Designing a minibinder against an Azospirillum histidine phosphatase family protein

Target sequence: MIRLAFLRHGITAWNREGRIQGRTDIPLAPESREQLAALTLPPDWRDAALHASPLSRAMETATILGKSRPVHTDPRLIEMDWGAWEGMHGRDLRADPASGYRDLEQWGWDFRPPNGESPADVRERLRGWLNSIQDQSPLPPGER

Starting binder: MVVFYQRSRSREPRMFALLLGGEIEPVDDPADIPDGPEIYFAEAEDERSLERLAAHHEFAEALRDAAAEDGDPELRAAIRRLLRRMLAE

This is the structural model for those sequences.
């Protein structure tokens, strides 16, 4: 049996601006580093293996919370690809009737932004990652 | 996404949030977790449940990001309803 803890990365400038980041590599905002540094993982999780998306905001978040323990990077953990919507403001997408953003309650696992991924696509690559860590049994810290 | 992994001693699926200040609370509905640097725990015997929760979490993050500047409560409610329905499927 596997225990997972998932973390949102720290706040970036695009979070504050309401801009879709996806795979665009926007770094952590400076105050986010201080907020993350003030957190301590529960005792049961302090020796858990750390895995992160290759994007800098995820890697730095994991490094700060892991207190500089090694972080395993896996491309299958990368953020959802929002395609042509990356960098756009959510408010501008809502204002554009051609975007379909106003109909988001009708979205689901198969929703796909133009030229992007669906949540089902993310689920599929996460299944691949999950299978890979089970095939290896618990690894010593710093190994994959 | 950032993930912490280890073997579990528990056989039952559970979700928990680590709040600022180090408290751990059970999560009744992952779609209701507020924005912030909270840590969510997922334990399950079923690998499909773990991958669903992780993919859902990643999608929810992106939607919350896009809505963060907009103070529209109707948008936030619509996002919450979408995310709840996806987990129920």
């Amino acid at each position: 049996m596997i225990r997972l803890a998932f973390l949102r990365h720290g706040i970036t400038a695009w979070n504050r601006e309401g801009r879709i980041q996806g795979r665009t590599d926007i770094p952590l905002a400076p105050e986010s580093r201080e907020q993350l540094a003030a957190l301590t993982l529960p005792p049961d999780w302090r020796d858990a293996a750390l895995h992160a998306s290759p994007l800098s905001r995820a890697m730095e978040t994991a490094t700060i919370l892991g207190k500089s323990r090694p972080v395993h990077t896996d491309p299958r953990l990368i953020e959802m690809d929002w395609g042509a919507w990356e960098g756009m403001h959510g408010r501008d997408l809502r204002a554009d009737p051609a975007s379909g953003y106003r109909d988001l309650e009708q979205w689901g696992w198969d929703f796909r932004p133009p030229n992007g991924e669906s949540p089902a696509d993310v689920r599929e690559r996460l299944r691949g990652w999950l299978n890979s860590i089970q095939d290896q049994s618990p690894l010593p810290p710093g190994e994959r | 996404m950032v993930v912490f992994y280890q073997r579990s001693r528990s056989r039952e699926p559970r979700m928990f949030a680590l709040l600022l200040g180090g408290e751990i609370e059970p999560v009744d509905d992952p779609a209701d977790i507020p924005d912030g640097p909270e840590i969510y725990f997922a334990e399950a015997e079923d690998e499909r449940s773990l991958e669903r929760l992780a993919a859902h979490h990643e999608f929810a993050e992106a939607l919350r990001d896009a809505a963060a500047e907009d103070g529209d409560p109707e948008l936030r409610a619509a996002i919450r309803r979408l995310l709840r329905r996806m987990l129920a499927e």

Every structure and every verdict on binding here comes from computation, not measurement.

1. Problem: What is your call on L50I with M86F: keep, cut, or indifferent? Solution: Cut; predicted binding worsens. In the binder's first helix, Ile50 meets target Leu4 and Leu130 just as leucine does. In its second helix, Phe86 still rests against target Gly108, Trp109 and Pro119, but its backbone no longer hydrogen-bonds to Trp109. The rigid ring may fit less well than flexible methionine, though either swap could be responsible.

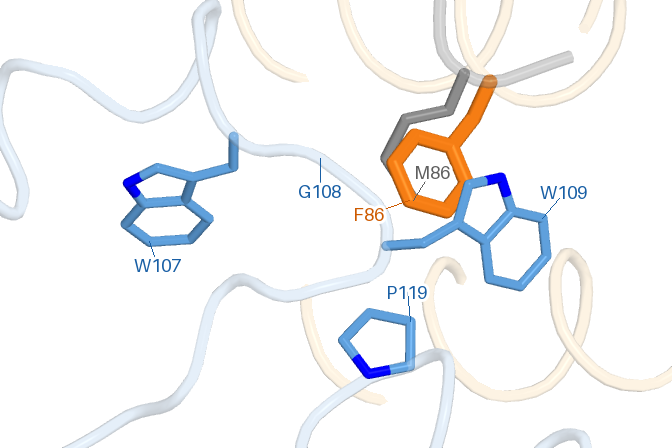
M86F, with the old side chain in gray, the new in orange, and target Trp107, Gly108, Trp109 and Pro119 in blue. Each close-up shows one of several predicted models, with close polar atoms joined by dashes; the description keeps to bonds found in a majority of the models.

2. Problem: Might you tell me whether F4Y, R7Q, E51L and L82Y make a weaker binder? Solution: Yes, a far weaker one in the prediction. Binder Glu51, in the first helix, forms salt bridges with target Arg123 and Arg127, which leucine cannot do. On the binder's first strand, Tyr4 brings a hydroxyl among the target's nonpolar Leu7, Leu41 and Trp45. Both are plausible costs, while binder Gln7 also gives up a hydrogen bond to target Ser137.

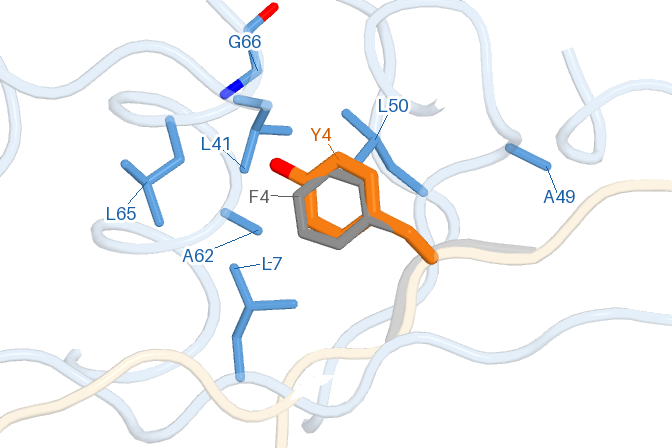
F4Y among target Leu7, Leu41, Leu50 and Leu65.

3. Problem: Is the variant with F59H and E69Y worse at binding than the parent sequence? Solution: Yes, it is predicted to be worse. Both swaps lie in the binder's first helix. Its Phe59 nestles among target Met80, Trp82, Phe111 and Pro119, whereas the more polar histidine keeps only Trp82 and Pro119. Binder Tyr69 loses glutamate's salt bridge to target Arg91 and finds no lasting partner. Either loss could matter.

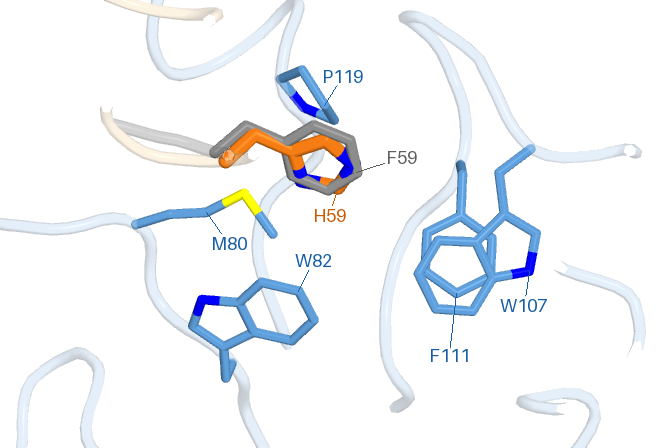
F59H beside target Met80, Trp82, Phe111 and Pro119.

4. Problem: Do M1S, E51D, F59L and A66H reduce the binder's affinity? Solution: No, computed affinity stays about the same, and the parent sequence stands. Binder Ser1 retains backbone bonds to target Ser53 and Leu77, and binder Asp51 preserves the arginine salt bridges. Binder Leu59 covers most of phenylalanine's patch, while His66 adds hydrogen bonds to target Gly90 and Tyr101. Conserving charge and hydrophobicity may suffice, or gains may offset losses.

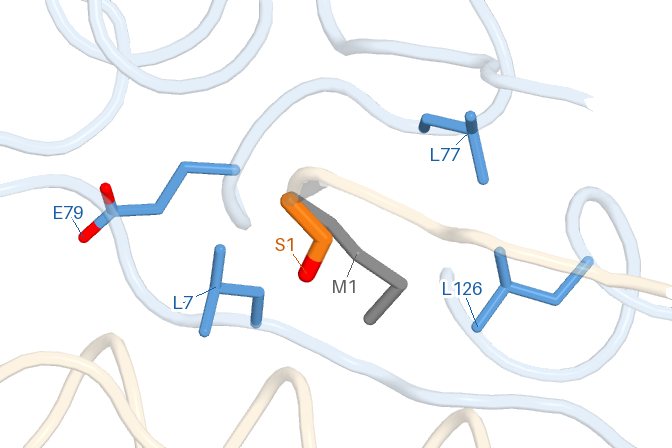
M1S near target Leu7, Leu77, Glu79 and Leu126.

5. Problem: Keep, cut, or indifferent: Y40L, H57F, E61R and A62E? Solution: Keep; modelled binding improves, and this becomes the parent sequence. In the first helix, binder Ala62 reaches only target Trp82; glutamate adds a salt bridge to target Arg8 and hydrogen bonds to the backbone of Gln21 and Gly22. Binder Phe57 extends from target Phe6 to Leu7 and Arg8. These gains may outweigh placing binder Arg61 against positive Arg8 and losing the backbone bond from binder position 40 to target Phe6, but no swap is tested alone.

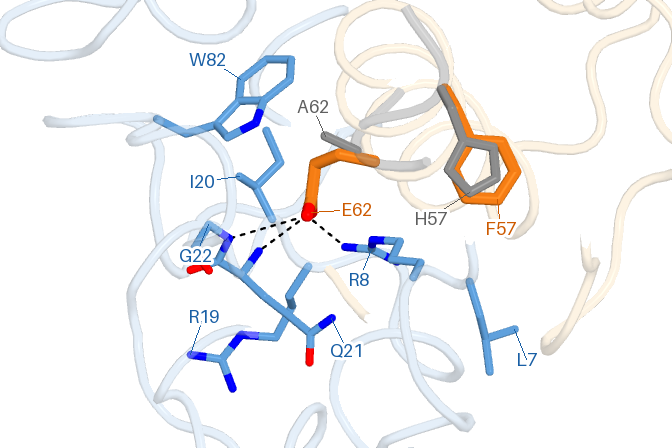
A62E and H57F with target Leu7, Arg8, Gln21, Gly22 and Trp82.

6. Problem: Could you tell me if R11W, L63W, L82K and E89I weaken the binder? Solution: Yes, it is predicted to be far weaker. Binder Leu63, in the first helix, leans on target Tyr101, but the bulkier tryptophan finds no stable contact. In the second helix, binder Lys82 keeps target Trp107 and loses Leu104. A charge probably suits that hydrophobic surface poorly, although the other swaps may share the blame.

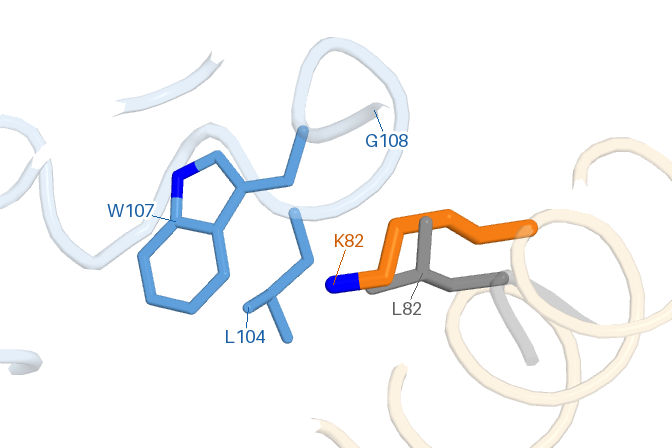
L82K next to target Leu104, Trp107 and Gly108.

7. Problem: Does the variant with G21D and A44R bind worse than the parent sequence? Solution: No, it is predicted to be roughly equivalent, and neither swap is carried forward. Binder loop position 21 has no lasting target contact either way. On the binder's fourth strand, Ala44 only grazes target Ile2, and arginine only grazes target Met1, so there seems little to lose.

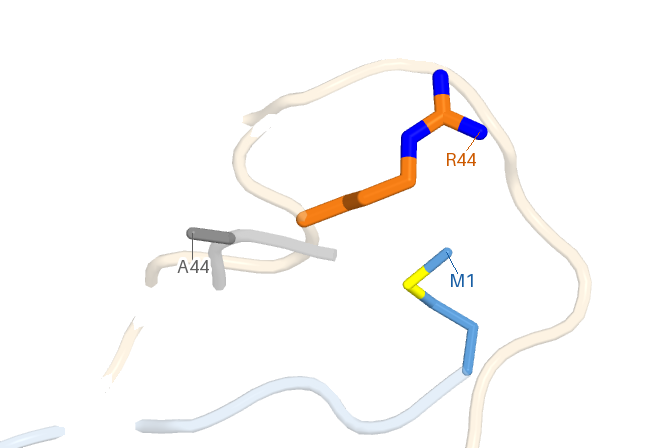
A44R beside target Met1.

8. Problem: Do L20P, E45D, L50I and R61E lower affinity for the target? Solution: Yes, they lower predicted affinity. Shortening binder loop residue Glu45 to aspartate removes its contact with target Met1. Binder Ile50 trades target Ile2 and Leu4 for Phe6, and binder Pro20 loses a faint contact with target Gln35 and Leu39. Binder Glu61 gains a salt bridge to target Arg8, yet this attractive pairing does not rescue the set.

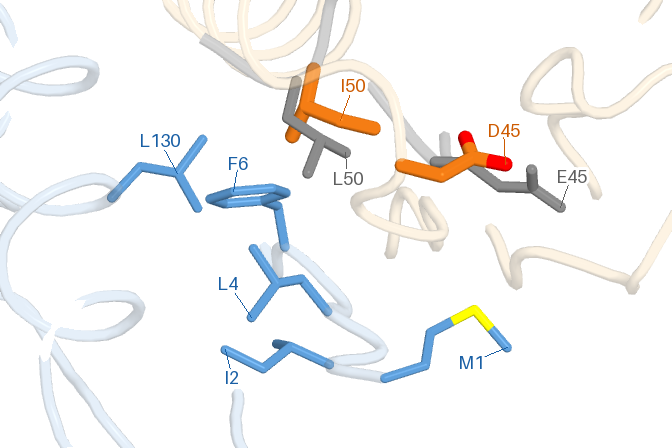
L50I and E45D with target Met1, Ile2, Leu4, Phe6 and Leu130.

9. Problem: Give me a call on I33L with A44S: keep, cut, or indifferent? Solution: Keep; predicted binding improves, and both swaps enter the parent sequence. Where alanine merely brushes target Ile2, binder Ser44 forms a hydrogen bond with it. The bond joins the two backbones, so serine may help by settling the strand into a pairing position. Binder loop residue 33 has no stable target contact before or after, though an indirect contribution remains possible.

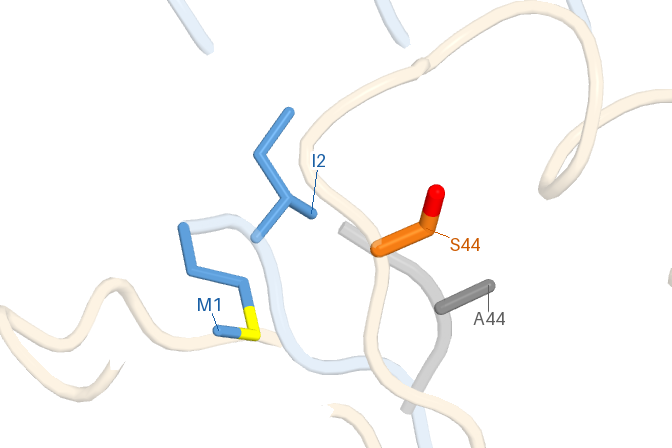
A44S alongside target Met1 and Ile2.

10. Problem: I wonder, do V2F, Y5M, R7F and A78Y make this a weaker binder? Solution: Yes, far weaker by prediction. On the first strand, binder Val2 fits against target Leu7, Ala58, Thr61 and Ala62; phenylalanine loses Ala58 and Thr61 while reaching Leu65. Binder Met5 lacks tyrosine's contacts with target Leu130 and Ser137, and binder Ser8 loses its backbone bond to target Met1. The reshaped strand probably sits less well, despite a new hydrogen bond from binder Tyr78 to target Glu105.

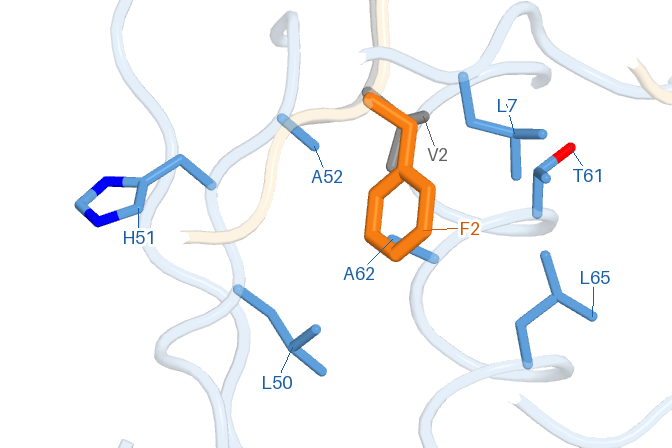
V2F among target Leu7, Thr61, Ala62 and Leu65.

11. Problem: Is the variant with S44R and D65S worse at binding than the parent sequence? Solution: Yes, its computed binding is worse. Binder Arg44 lacks serine's backbone bond to target Ile2. In the first helix, binder Ser65 keeps the hydrogen bond to target Asn15 but forfeits aspartate's salt bridge to Arg8. Arginine at 44 appears harmless in trial 7, perhaps because the alanine it replaces there has no such bond to lose.

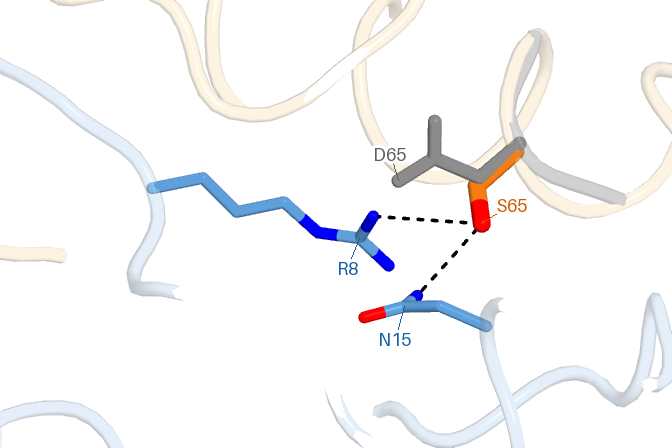
D65S near target Arg8 and Asn15.

12. Problem: Do F16L, R48Y, E69G and A78S reduce the binder's affinity? Solution: Yes, they reduce it in the model. Binder Gly69 gives up contact with target Glu17 and the salt bridge to Arg91, and glycine also tends to loosen a helix. Binder Leu16 loses a light touch on target Pro42 and Trp45. Removing binder Arg48 from near target Arg127 looks helpful, as does bonding binder Ser78 to target Glu105, but these apparently fail to compensate.

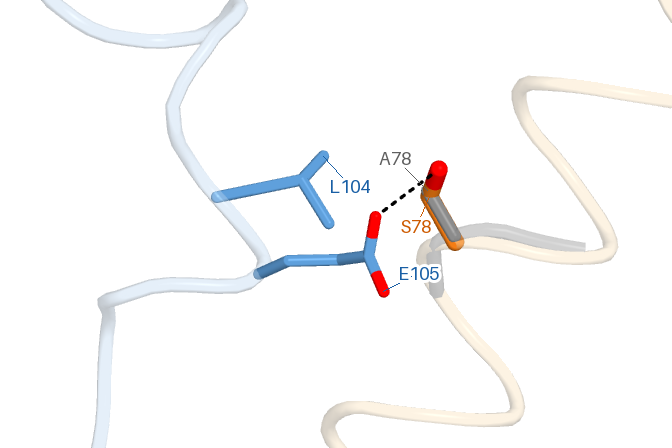
A78S beside target Leu104 and Glu105.

13. Problem: How would you call M1L, E12M, L63I and R81K: keep, cut, or indifferent? Solution: Cut; predicted binding worsens sharply. In the second helix, binder Lys81 keeps arginine's charge but loses its salt bridge to target Glu105. Binder Ile63 leaves target Tyr101 and Trp107 for Trp82, and binder Leu1 drops a backbone hydrogen bond to target Glu79. The cost cannot be apportioned, but the losses suggest that reach and shape matter even among similar residues.

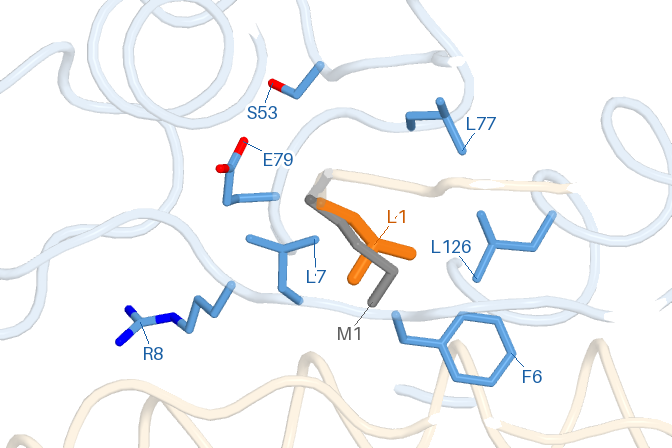
M1L with target Phe6, Ser53, Leu77, Glu79 and Leu126.

14. Problem: Would you say S44R with E58N makes a weaker binder? Solution: Yes, weaker binding is expected. Binder Arg44 again lacks the backbone bond to target Ile2. In the first helix, binder Glu58 lies against target Glu79 and hydrogen-bonds to the backbone of Met80, while the shorter asparagine hardly reaches either. Removing an acid from beside another acid looks appealing, but here it sacrifices a bond.

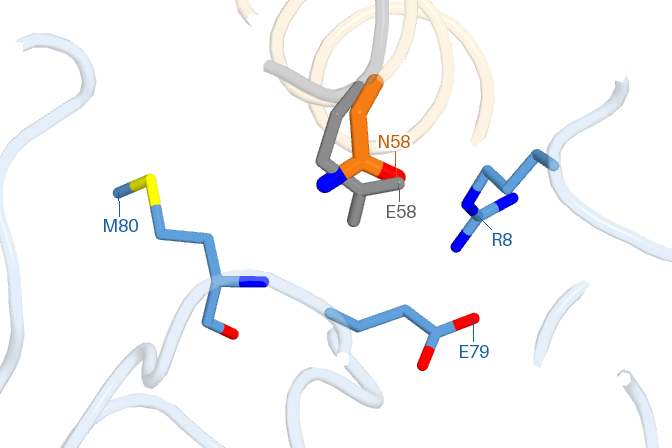
E58N near target Arg8, Glu79 and Met80.

15. Problem: Is the variant with Q6S, S8Y, E43Y and E45M a worse binder than the parent sequence? Solution: Yes, it is modelled as worse. Binder Ser6 and Tyr8 preserve their backbone pairing, but serine lacks glutamine's contacts with target Asp44, Trp45 and Ala48. On the fourth strand, binder Tyr43 loses the salt bridge to target Arg3, and its neighbour Ser44 loses the bond to target Ile2. Both strands seem to grip less well.

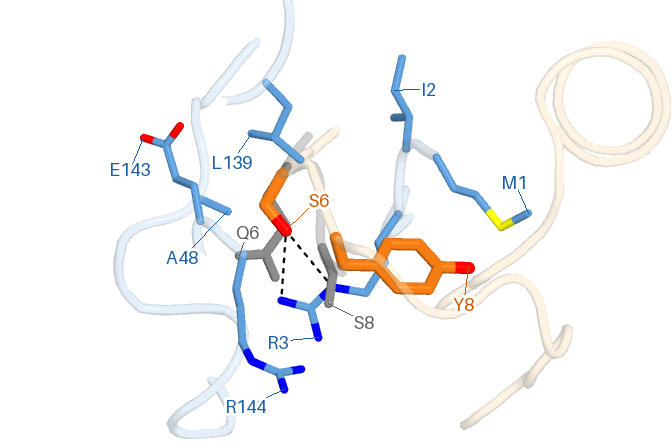
Q6S and S8Y with target Met1, Ile2, Arg3 and Ala48.

16. Problem: Do L20P and S44R reduce affinity for the target? Solution: Yes, predicted affinity falls. Binder loop residue Leu20 rests on target Gln35, whereas proline only skims target Leu39. Binder Arg44 once more lacks the backbone bond to target Ile2. Every trial containing S44R loses that bond and fares worse, which implicates the swap without isolating it.

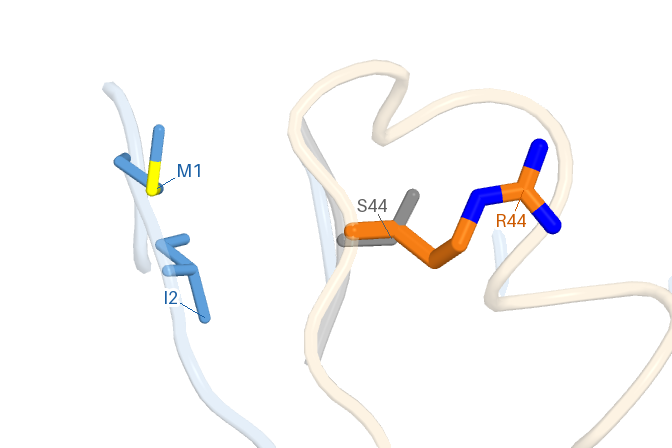
S44R beside target Met1 and Ile2.

The best design carries Y40L, H57F, E61R and A62E from trial 5 and I33L and A44S from trial 9. It is predicted to bind far better than the start, with a confidently modelled interface.

Final binder: MVVFYQRSRSREPRMFALLLGGEIEPVDDPADLPDGPEILFAESEDERSLERLAAHFEFARELRDAAAEDGDPELRAAIRRLLRRMLAE

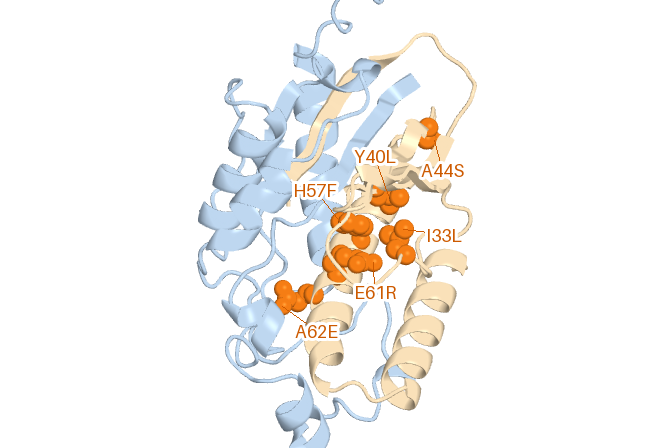
The final complex, with the target in pale blue, the binder in pale orange, and side chains that differ from the start as orange spheres.

The predictions favor a binder that pairs its first and fourth strands with the target's backbone. On those binder strands, they favor compact Val2, aromatic Phe4 and Tyr5, long polar Gln6, acidic Glu43 facing target Arg3, and Ser44 beside target Ile2.

Along the helices, the favored design sets acids against target arginines: binder position 51 against Arg127, 62 and 65 against Arg8, and 69 against Arg91. Binder Glu58 reaches the backbone of target Met80, and binder Arg81 pairs with target Glu105. Hydrophobic contact comes from the binder's Leu50, Phe57, Phe59, Leu63, Leu82 and Met86. Aspartate at 51 and leucine at 59 appear tolerable.

The predictions disfavor removing those salt bridges, putting polar groups into hydrophobic patches, enlarging binder Val2, replacing binder Ser44 with arginine, and exchanging leucine for isoleucine at binder position 50 or 63. Since every trial combines swaps, each of these preferences is an inference.